# Designing a minibinder against Clostridium YjcQ

The target is the YjcQ protein from Clostridium, or possibly one domain of it.

Target sequence: MNKKELILNILEGLYENSKLLRSGELGIAEELWNEVVAIALQGELIFGAPASRDEYGKVKVDCYKQYIISIKGIEYLEHNKQQ

Starting binder, 69 residues: SLEKVAKYMRYFMRMAKIFSKDESEEDKEKLKQLLRKMGQEFKAHKKKEGIIVTDDEIDKFIDYLMQNN

Modelled complex:
């Protein structure tokens, strides 16, 4: 599953179920999950706590914080699901 | 359009209902801040349609949703 498809799954989880899907639910490594959620935050497809970096420069997202899909995220999800 | 407005309203109502049941007052306030950000997106969309939505109207709507679960 490429990063675009992972982003779409994350957006759908938030939009349909108010749930931030985790790495285990997506079947991916935690590092990839952190990266994908951070991309969604940076693109303003979701709103929530900002991503951080650990001492090795790796991106970290706090999965215990609140996240919601943005209007931009809803539009992105709908546009890409129709294709 | 009216269809888009109904979609966003349903989403706002769903978020307020879920979080107001299970969240502390601190978490409810954080949700309000996130919903205000989404409210600014909504305001921008309506402006493109020639409709002015004020910040006060957005805040009152969000407060109404959070109170009514």
């Amino acid at each position: 599953m490429n990063k675009k498809e992972l982003i779409l799954n994350i957006l759908e989880g938030l939009y349909e179920n108010s749930k931030l899907l985790r790495s285990g639910e997506l079947g991916i490594a935690e590092e990839l999950w952190n990266e994908v959620v951070a991309i969604a935050l940076q693109g303003e497809l979701i709103f929530g706590a900002p991503a951080s970096r650990d001492e090795y420069g790796k991106v970290k997202v706090d999965c215990y914080k609140q996240y919601i899909i943005s209007i931009k995220g809803i539009e992105y999800l709908e546009h890409n699901k129709q294709q | 359009s009216l269809e888009k407005v109904a979609k966003y309203m349903r989403y706002f109502m769903r978020m307020a209902k879920i979080f107001s049941k299970d969240e502390s007052e601190e978490d409810k306030e954080k949700l309000k801040q996130l919903l205000r950000k989404m409210g600014q997106e909504f305001k921008a969309h309506k402006k493109k349609e020639g409709i002015i939505v004020t910040d006060d109207e957005i805040d009152k709507f969000i407060d109404y949703l959070m109170q009514n679960n």

The site combines target loops (S18, F47, G48 and K65 through S70) with helical residues (Y15, E16, I71, K72, I74, E75 and E78). The binder faces it with helices 1 and 2.

All structures and outcomes here are computed, with each effect drawn from a rating of the predicted interface and none measured. Each variant makes one or two swaps in the binder and is compared with its parent, the best design so far. Swaps carry forward only where stated.

## 1. K37P

Problem: What does K37P do in helix 2?

Solution: It is predicted to weaken binding greatly. The parent's lysine rests against target F47, whereas the variant cannot be placed reliably. Proline lacks the backbone NH needed for helical hydrogen bonding, so it probably distorts the helix.

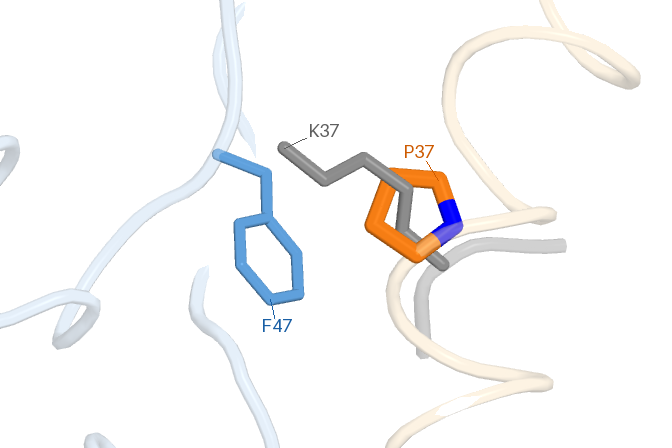
K37P beside target F47, with the old side chain gray, the new one orange and target residues blue. Only one of the repeated predictions is pictured each time, with dashes for its possible hydrogen bonds; the description keeps to bonds found in a majority of the models.

## 2. K7S and D27L

Problem: How does the binder fare with K7S in helix 1 and D27L in helix 2?

Solution: It becomes a far poorer predicted binder, with no dependable pose. In the parent, K7 lies against target I74 and forms a salt bridge with E78, while the binder's D27 backbone hydrogen-bonds to target Q66. Serine is short and uncharged, a plausible cost, but neither swap is tested alone.

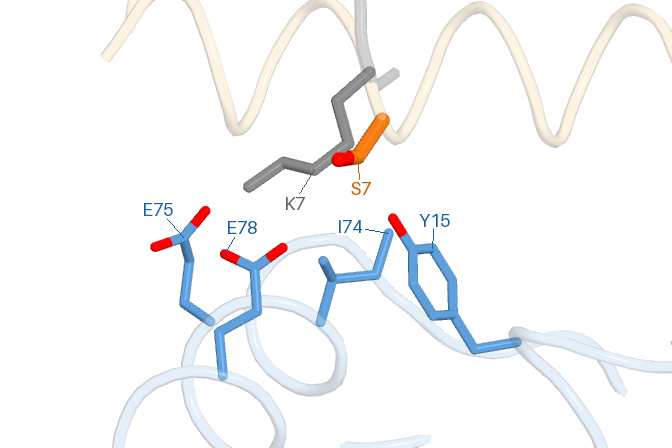
K7S, overlaid on the parent's pose, near target Y15, I74, E75 and E78.

## 3. K4R

Problem: Does K4R in helix 1 make a difference?

Solution: Predicted binding stays about level. Both side chains form a salt bridge with target E75, suggesting that either positive group serves.

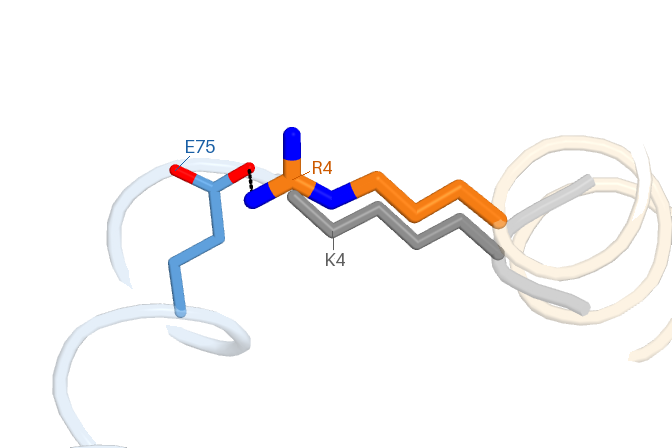
K4R next to target E75.

## 4. L34Q and E41W

Problem: What follows from placing L34Q and E41W in helix 2?

Solution: The pair is predicted to weaken binding. Binder L34 normally contacts target F47, G48, Q66 and I68. Binder E41 touches target F47, S70 and I71 and hydrogen-bonds to the backbone of I71 and K72. The variant's placement is uncertain, but glutamine adds polarity to a largely greasy patch, and tryptophan cannot accept hydrogen bonds as glutamate does. Either could hurt.

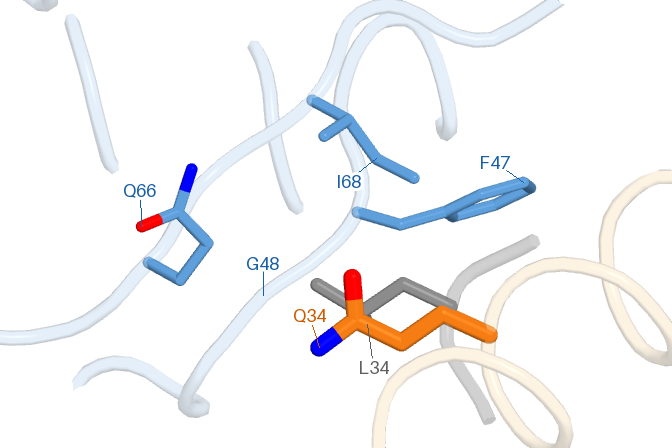
L34Q among target F47, G48, Q66 and I68.

## 5. M38L and I58L

Problem: What is the effect of M38L in helix 2 with I58L in helix 3?

Solution: The result is a far better predicted binder, and it becomes the parent. Binder M38 touches only target I71, while L38 reaches I68, S70 and I71, so branched leucine may fit this surface more closely. Position 58 has no steady target contact before or after, though it could influence the fold. Elsewhere, binder L31 settles against target Q66, and binder K4 loses its salt bridge. The gain cannot be assigned to one swap.

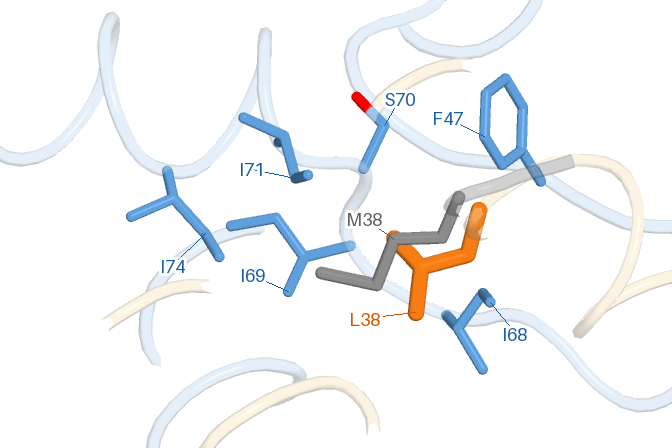
M38L with target F47, I68, S70 and I71.

## 6. L31G

Problem: What happens when L31G removes a side chain from helix 2?

Solution: The swap is predicted to strengthen binding and is carried forward. Leucine lies against target Q66, which glycine hardly reaches, and the binder's loop residue D22 gains a hydrogen bond to Q66. Removing bulk may give that glutamine room to meet a polar partner.

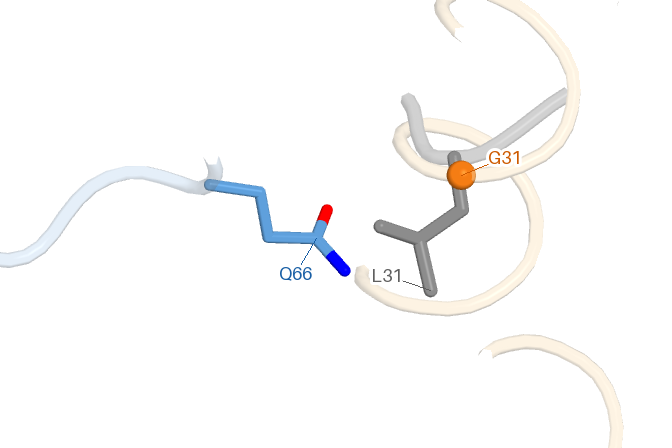
L31G beside target Q66.

## 7. D22G and L38M

Problem: How does D22G in the loop combine with L38M in helix 2?

Solution: Predicted binding hardly changes. Glycine gives up the hydrogen bond to target Q66, and methionine keeps target I68 and I71 but loses S70. New helix 1 contacts may compensate, including a hydrogen bond from binder R14 to the target's E16 backbone. This cautions against crediting the earlier gains solely to L38 or the D22 bond.

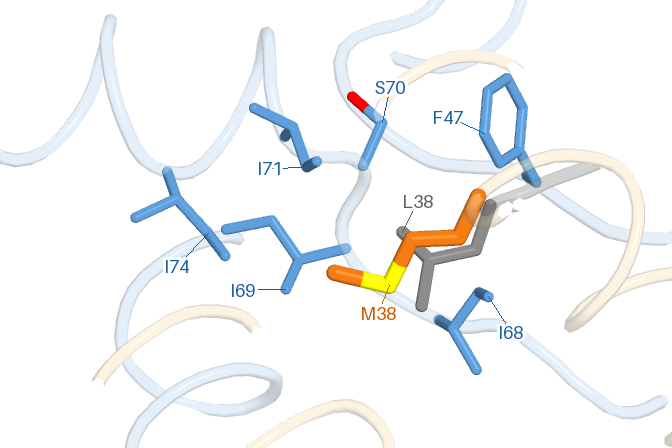
L38M facing target I68, S70 and I71.

## 8. Y8W and E41D

Problem: What comes of Y8W in helix 1 together with E41D in helix 2?

Solution: Binding is predicted to weaken sharply. Tryptophan touches target I71 and I74 but lacks tyrosine's hydrogen bond to E75. Aspartate retains only a contact with target I71, losing both backbone hydrogen bonds. It has glutamate's charge but is one carbon shorter, so reach may matter, although both swaps could contribute.

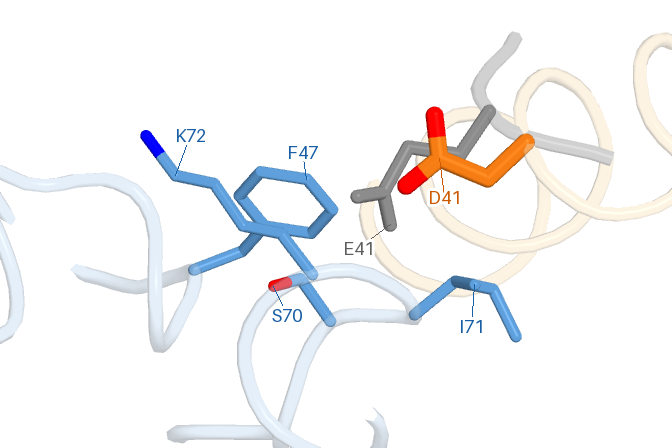
E41D near target F47, S70, I71 and K72.

## 9. L38V and E41L

Problem: How does helix 2 respond to L38V and E41L?

Solution: This variant is a much poorer predicted binder. The parent's L38 and E41 both meet target S70 and I71, but no trustworthy arrangement emerges for their replacements. Valine is shorter and less suited to helices, and leucine's side chain cannot hydrogen-bond, so both are plausible causes.

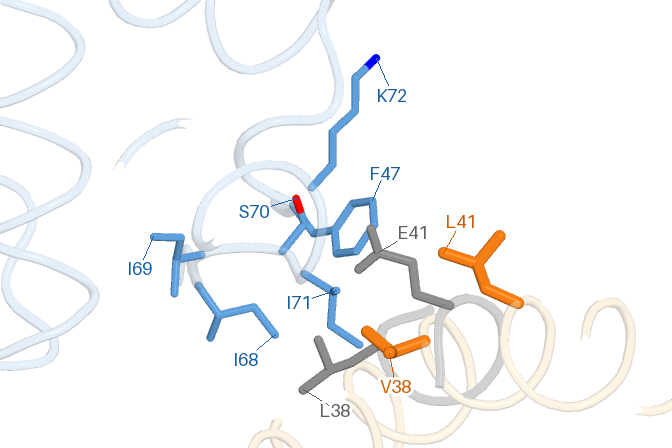
L38V and E41L with target F47 and I68 through K72.

## 10. E41T and H45M

Problem: What do E41T and H45M, a turn apart in helix 2, do together?

Solution: They are predicted to weaken binding. Threonine still touches target I71 but makes neither of glutamate's backbone bonds, probably because it is too short. Methionine loses histidine's contact with I71, so the cost may be shared.

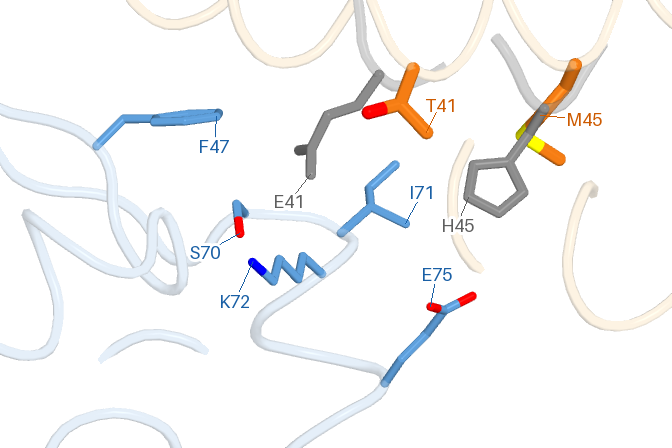
E41T and H45M near target F47, S70, I71 and K72.

## 11. K30E and L58V

Problem: Where do K30E in helix 2 and L58V in helix 3 leave the design?

Solution: Its predicted binding is comparable to the parent's. Lysine only grazes target Q66, whereas glutamate contacts K65 and Q66 and hydrogen-bonds to the Q66 backbone. Binder position 58 still has no lasting target contact, and binder H45 loses touch with target I71.

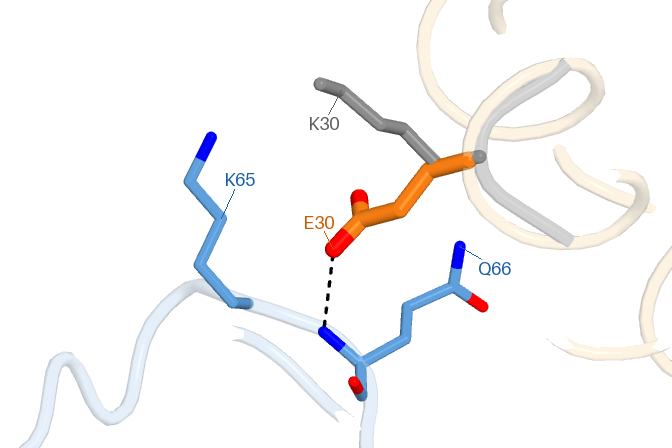
K30E beside target K65 and Q66.

## 12. K30E

Problem: What does K30E do by itself?

Solution: It leaves predicted binding essentially unchanged. Glutamate makes the same contacts with target K65 and Q66, and the binder's D27 backbone bonds to Q66 in both variants. A negative charge near a target lysine looks attractive, but extra contacts need not bring a net gain.

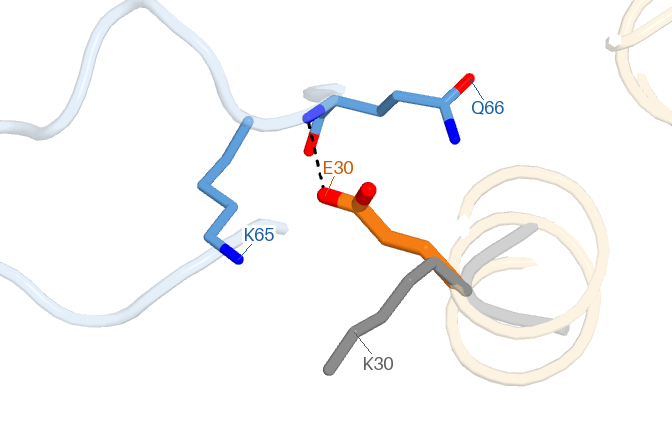
K30E as a single swap, with target K65 and Q66.

## 13. E41L

Problem: How does E41L in helix 2 fare alone?

Solution: It is predicted to weaken binding severely. Leucine keeps target I71 but loses F47, S70 and the hydrogen bonds to the I71 and K72 backbone. Binder Y8 also loses its bond to target E75. This variant isolates position 41 and suggests that hydrophobic contact cannot replace a carboxylate accepting bonds from backbone NH groups.

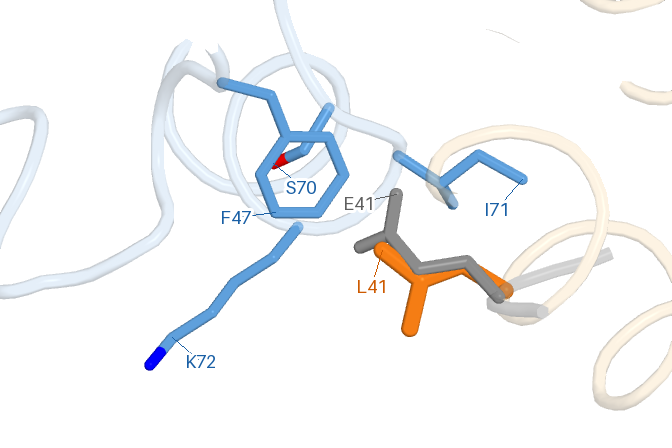
E41L facing target F47, S70, I71 and K72.

## 14. K7Q and Y8M

Problem: What results from the neighboring helix 1 swaps K7Q and Y8M?

Solution: They yield a poorer predicted binder. Glutamine trades the salt bridge with target E78 for hydrogen bonds to Y15 and E78. Methionine keeps target I71 but loses tyrosine's packing and hydrogen bond with E75. This acidic stretch may prefer a positive charge and a hydroxyl, though their contributions are not separated.

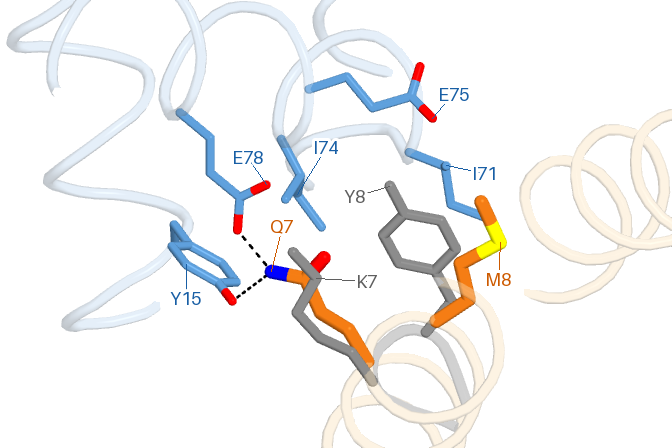
K7Q and Y8M near target Y15, I71, E75 and E78.

## 15. Y11F and K30E

Problem: What happens if Y11F in helix 1 accompanies K30E?

Solution: Predicted binding holds roughly steady. Phenylalanine loses the hydrogen bond to the target's I69 backbone but keeps the contacts with target Y15, I69 and I74, while binder E30 behaves as before. Since K30E alone is neutral, the tyrosine hydroxyl appears dispensable here.

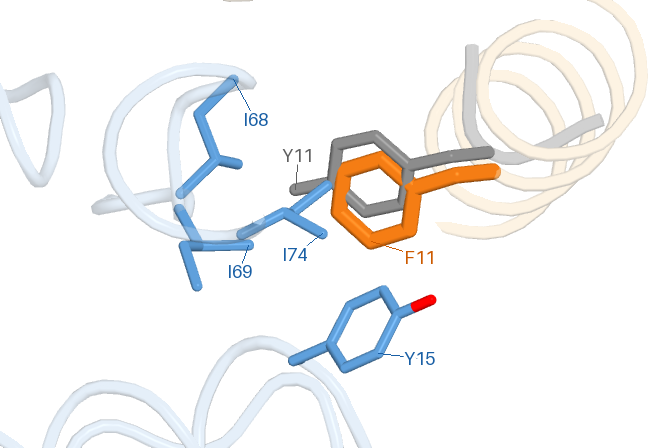
Y11F among target Y15, I68, I69 and I74.

## 16. R14L and L38I

Problem: How do R14L in helix 1 and L38I in helix 2 affect the design?

Solution: Modelled binding is far weaker, and the complex has no reliable geometry. Leucine cannot reproduce arginine's hydrogen bond to the target's Y15 backbone. Isoleucine branches closer to the backbone than leucine and may sit less well against target I68, S70 and I71. Which swap matters more is unresolved.

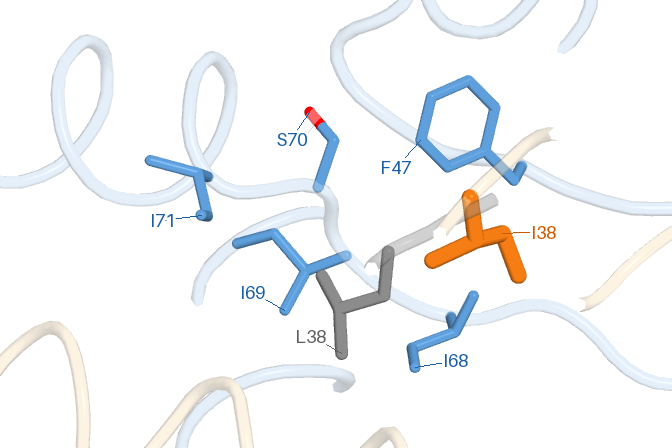
L38I beside target F47, I68, S70 and I71.

## 17. Y11F and E41H

Problem: What does pairing Y11F with E41H produce?

Solution: It produces a much poorer predicted binder. Phenylalanine again keeps the ring contacts without the hydrogen bond. Histidine touches target F47 and I71 but forms neither of glutamate's backbone bonds. Because variant 15 tolerates Y11F, E41H is the likelier cause.

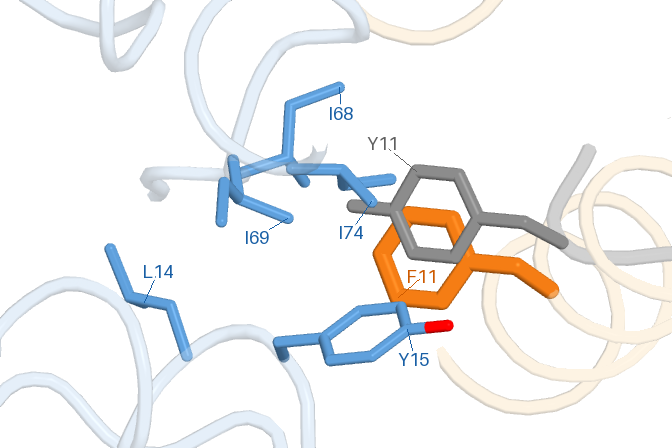
Y11F with target L14, Y15, I68, I69 and I74.

## 18. D27L and E41R

Problem: What is the outcome of D27L and E41R in helix 2?

Solution: Binding is expected to weaken greatly, and no convincing pose emerges. Binder D27 bonds to target Q66 through its backbone, which leucine could in principle also do. Arginine, however, brings a hydrogen-bond donor where the target's I71 and K72 backbone seems to need an acceptor. That points toward E41R without clearing D27L.

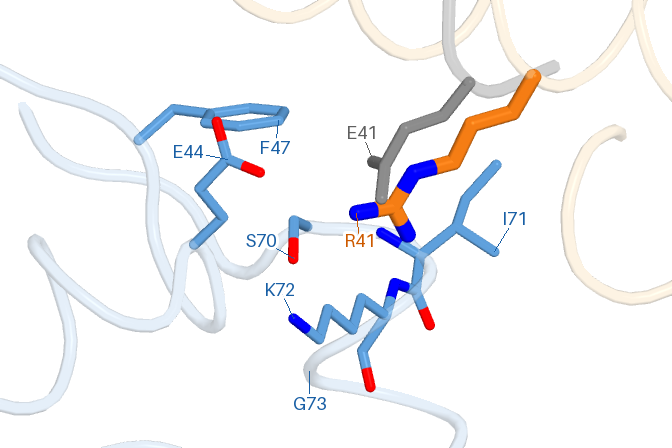
E41R, overlaid on the parent's pose, near target F47, S70, I71 and K72.

## 19. K30E and F42L

Problem: How does K30E perform alongside F42L in helix 2?

Solution: The pair is predicted to strengthen binding, and both swaps are kept. Binder E30 makes its earlier contacts and adds a hydrogen bond to the side chain of target Q66, while binder K4 gains a salt bridge with target E78. Position 42 only brushes target I71 with either residue. Since K30E alone is neutral, F42L appears to matter, perhaps jointly with E30, though its own contacts do not explain why.

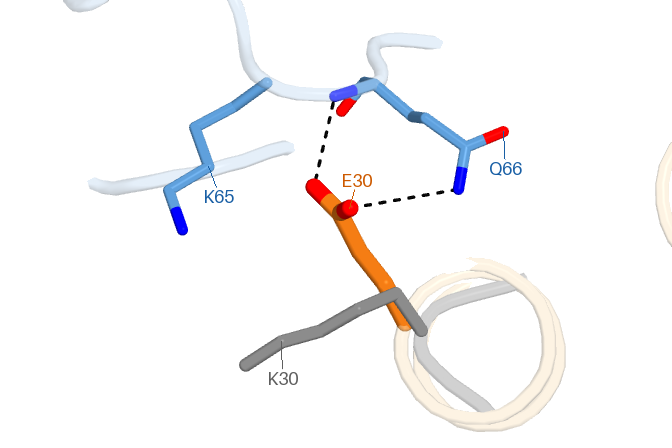
K30E facing target K65 and Q66.

## The best design

Variant 19 ranks highest and is a far better predicted binder than the start. It carries K30E, L31G, M38L, F42L and I58L.

Final sequence: SLEKVAKYMRYFMRMAKIFSKDESEEDKEEGKQLLRKLGQELKAHKKKEGIIVTDDELDKFIDYLMQNN

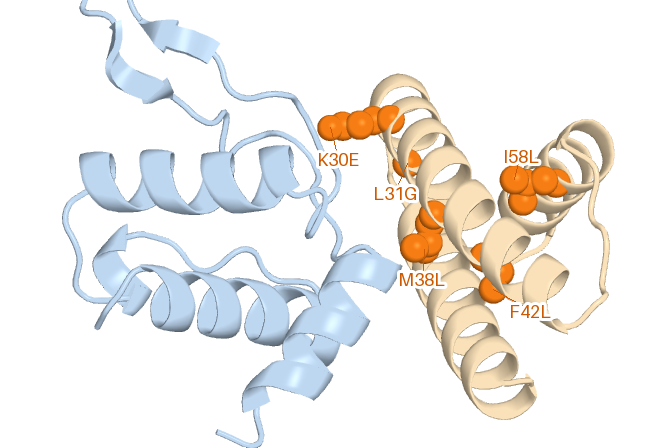
The final complex, with the target pale blue, the binder pale orange and side chains that differ from the start as orange spheres.

## What this target wants from a binder

The predictions most clearly favor glutamate at binder position 41, with the reach and chemistry to bond to the target's I71 and K72 backbone. Every variant replacing it fares worse, although only E41L is tested alone.

Nearby, they favor hydrophobic side chains: binder L34 and L38 cover target F47, I68 and I71, and an aromatic ring at binder position 11 meets target Y15, I69 and I74. Binder K7 and Y8 suit target E78 and E75, respectively, on the evidence of paired swaps. Near target Q66, glycine is preferred to leucine at binder position 31, and binder E30 is favored in combination with L42.

The predictions argue against proline within helix 2 and against shortening, neutralizing or reversing the acid at position 41. More tentatively, they disfavor a polar residue at 34 and valine or isoleucine at 38.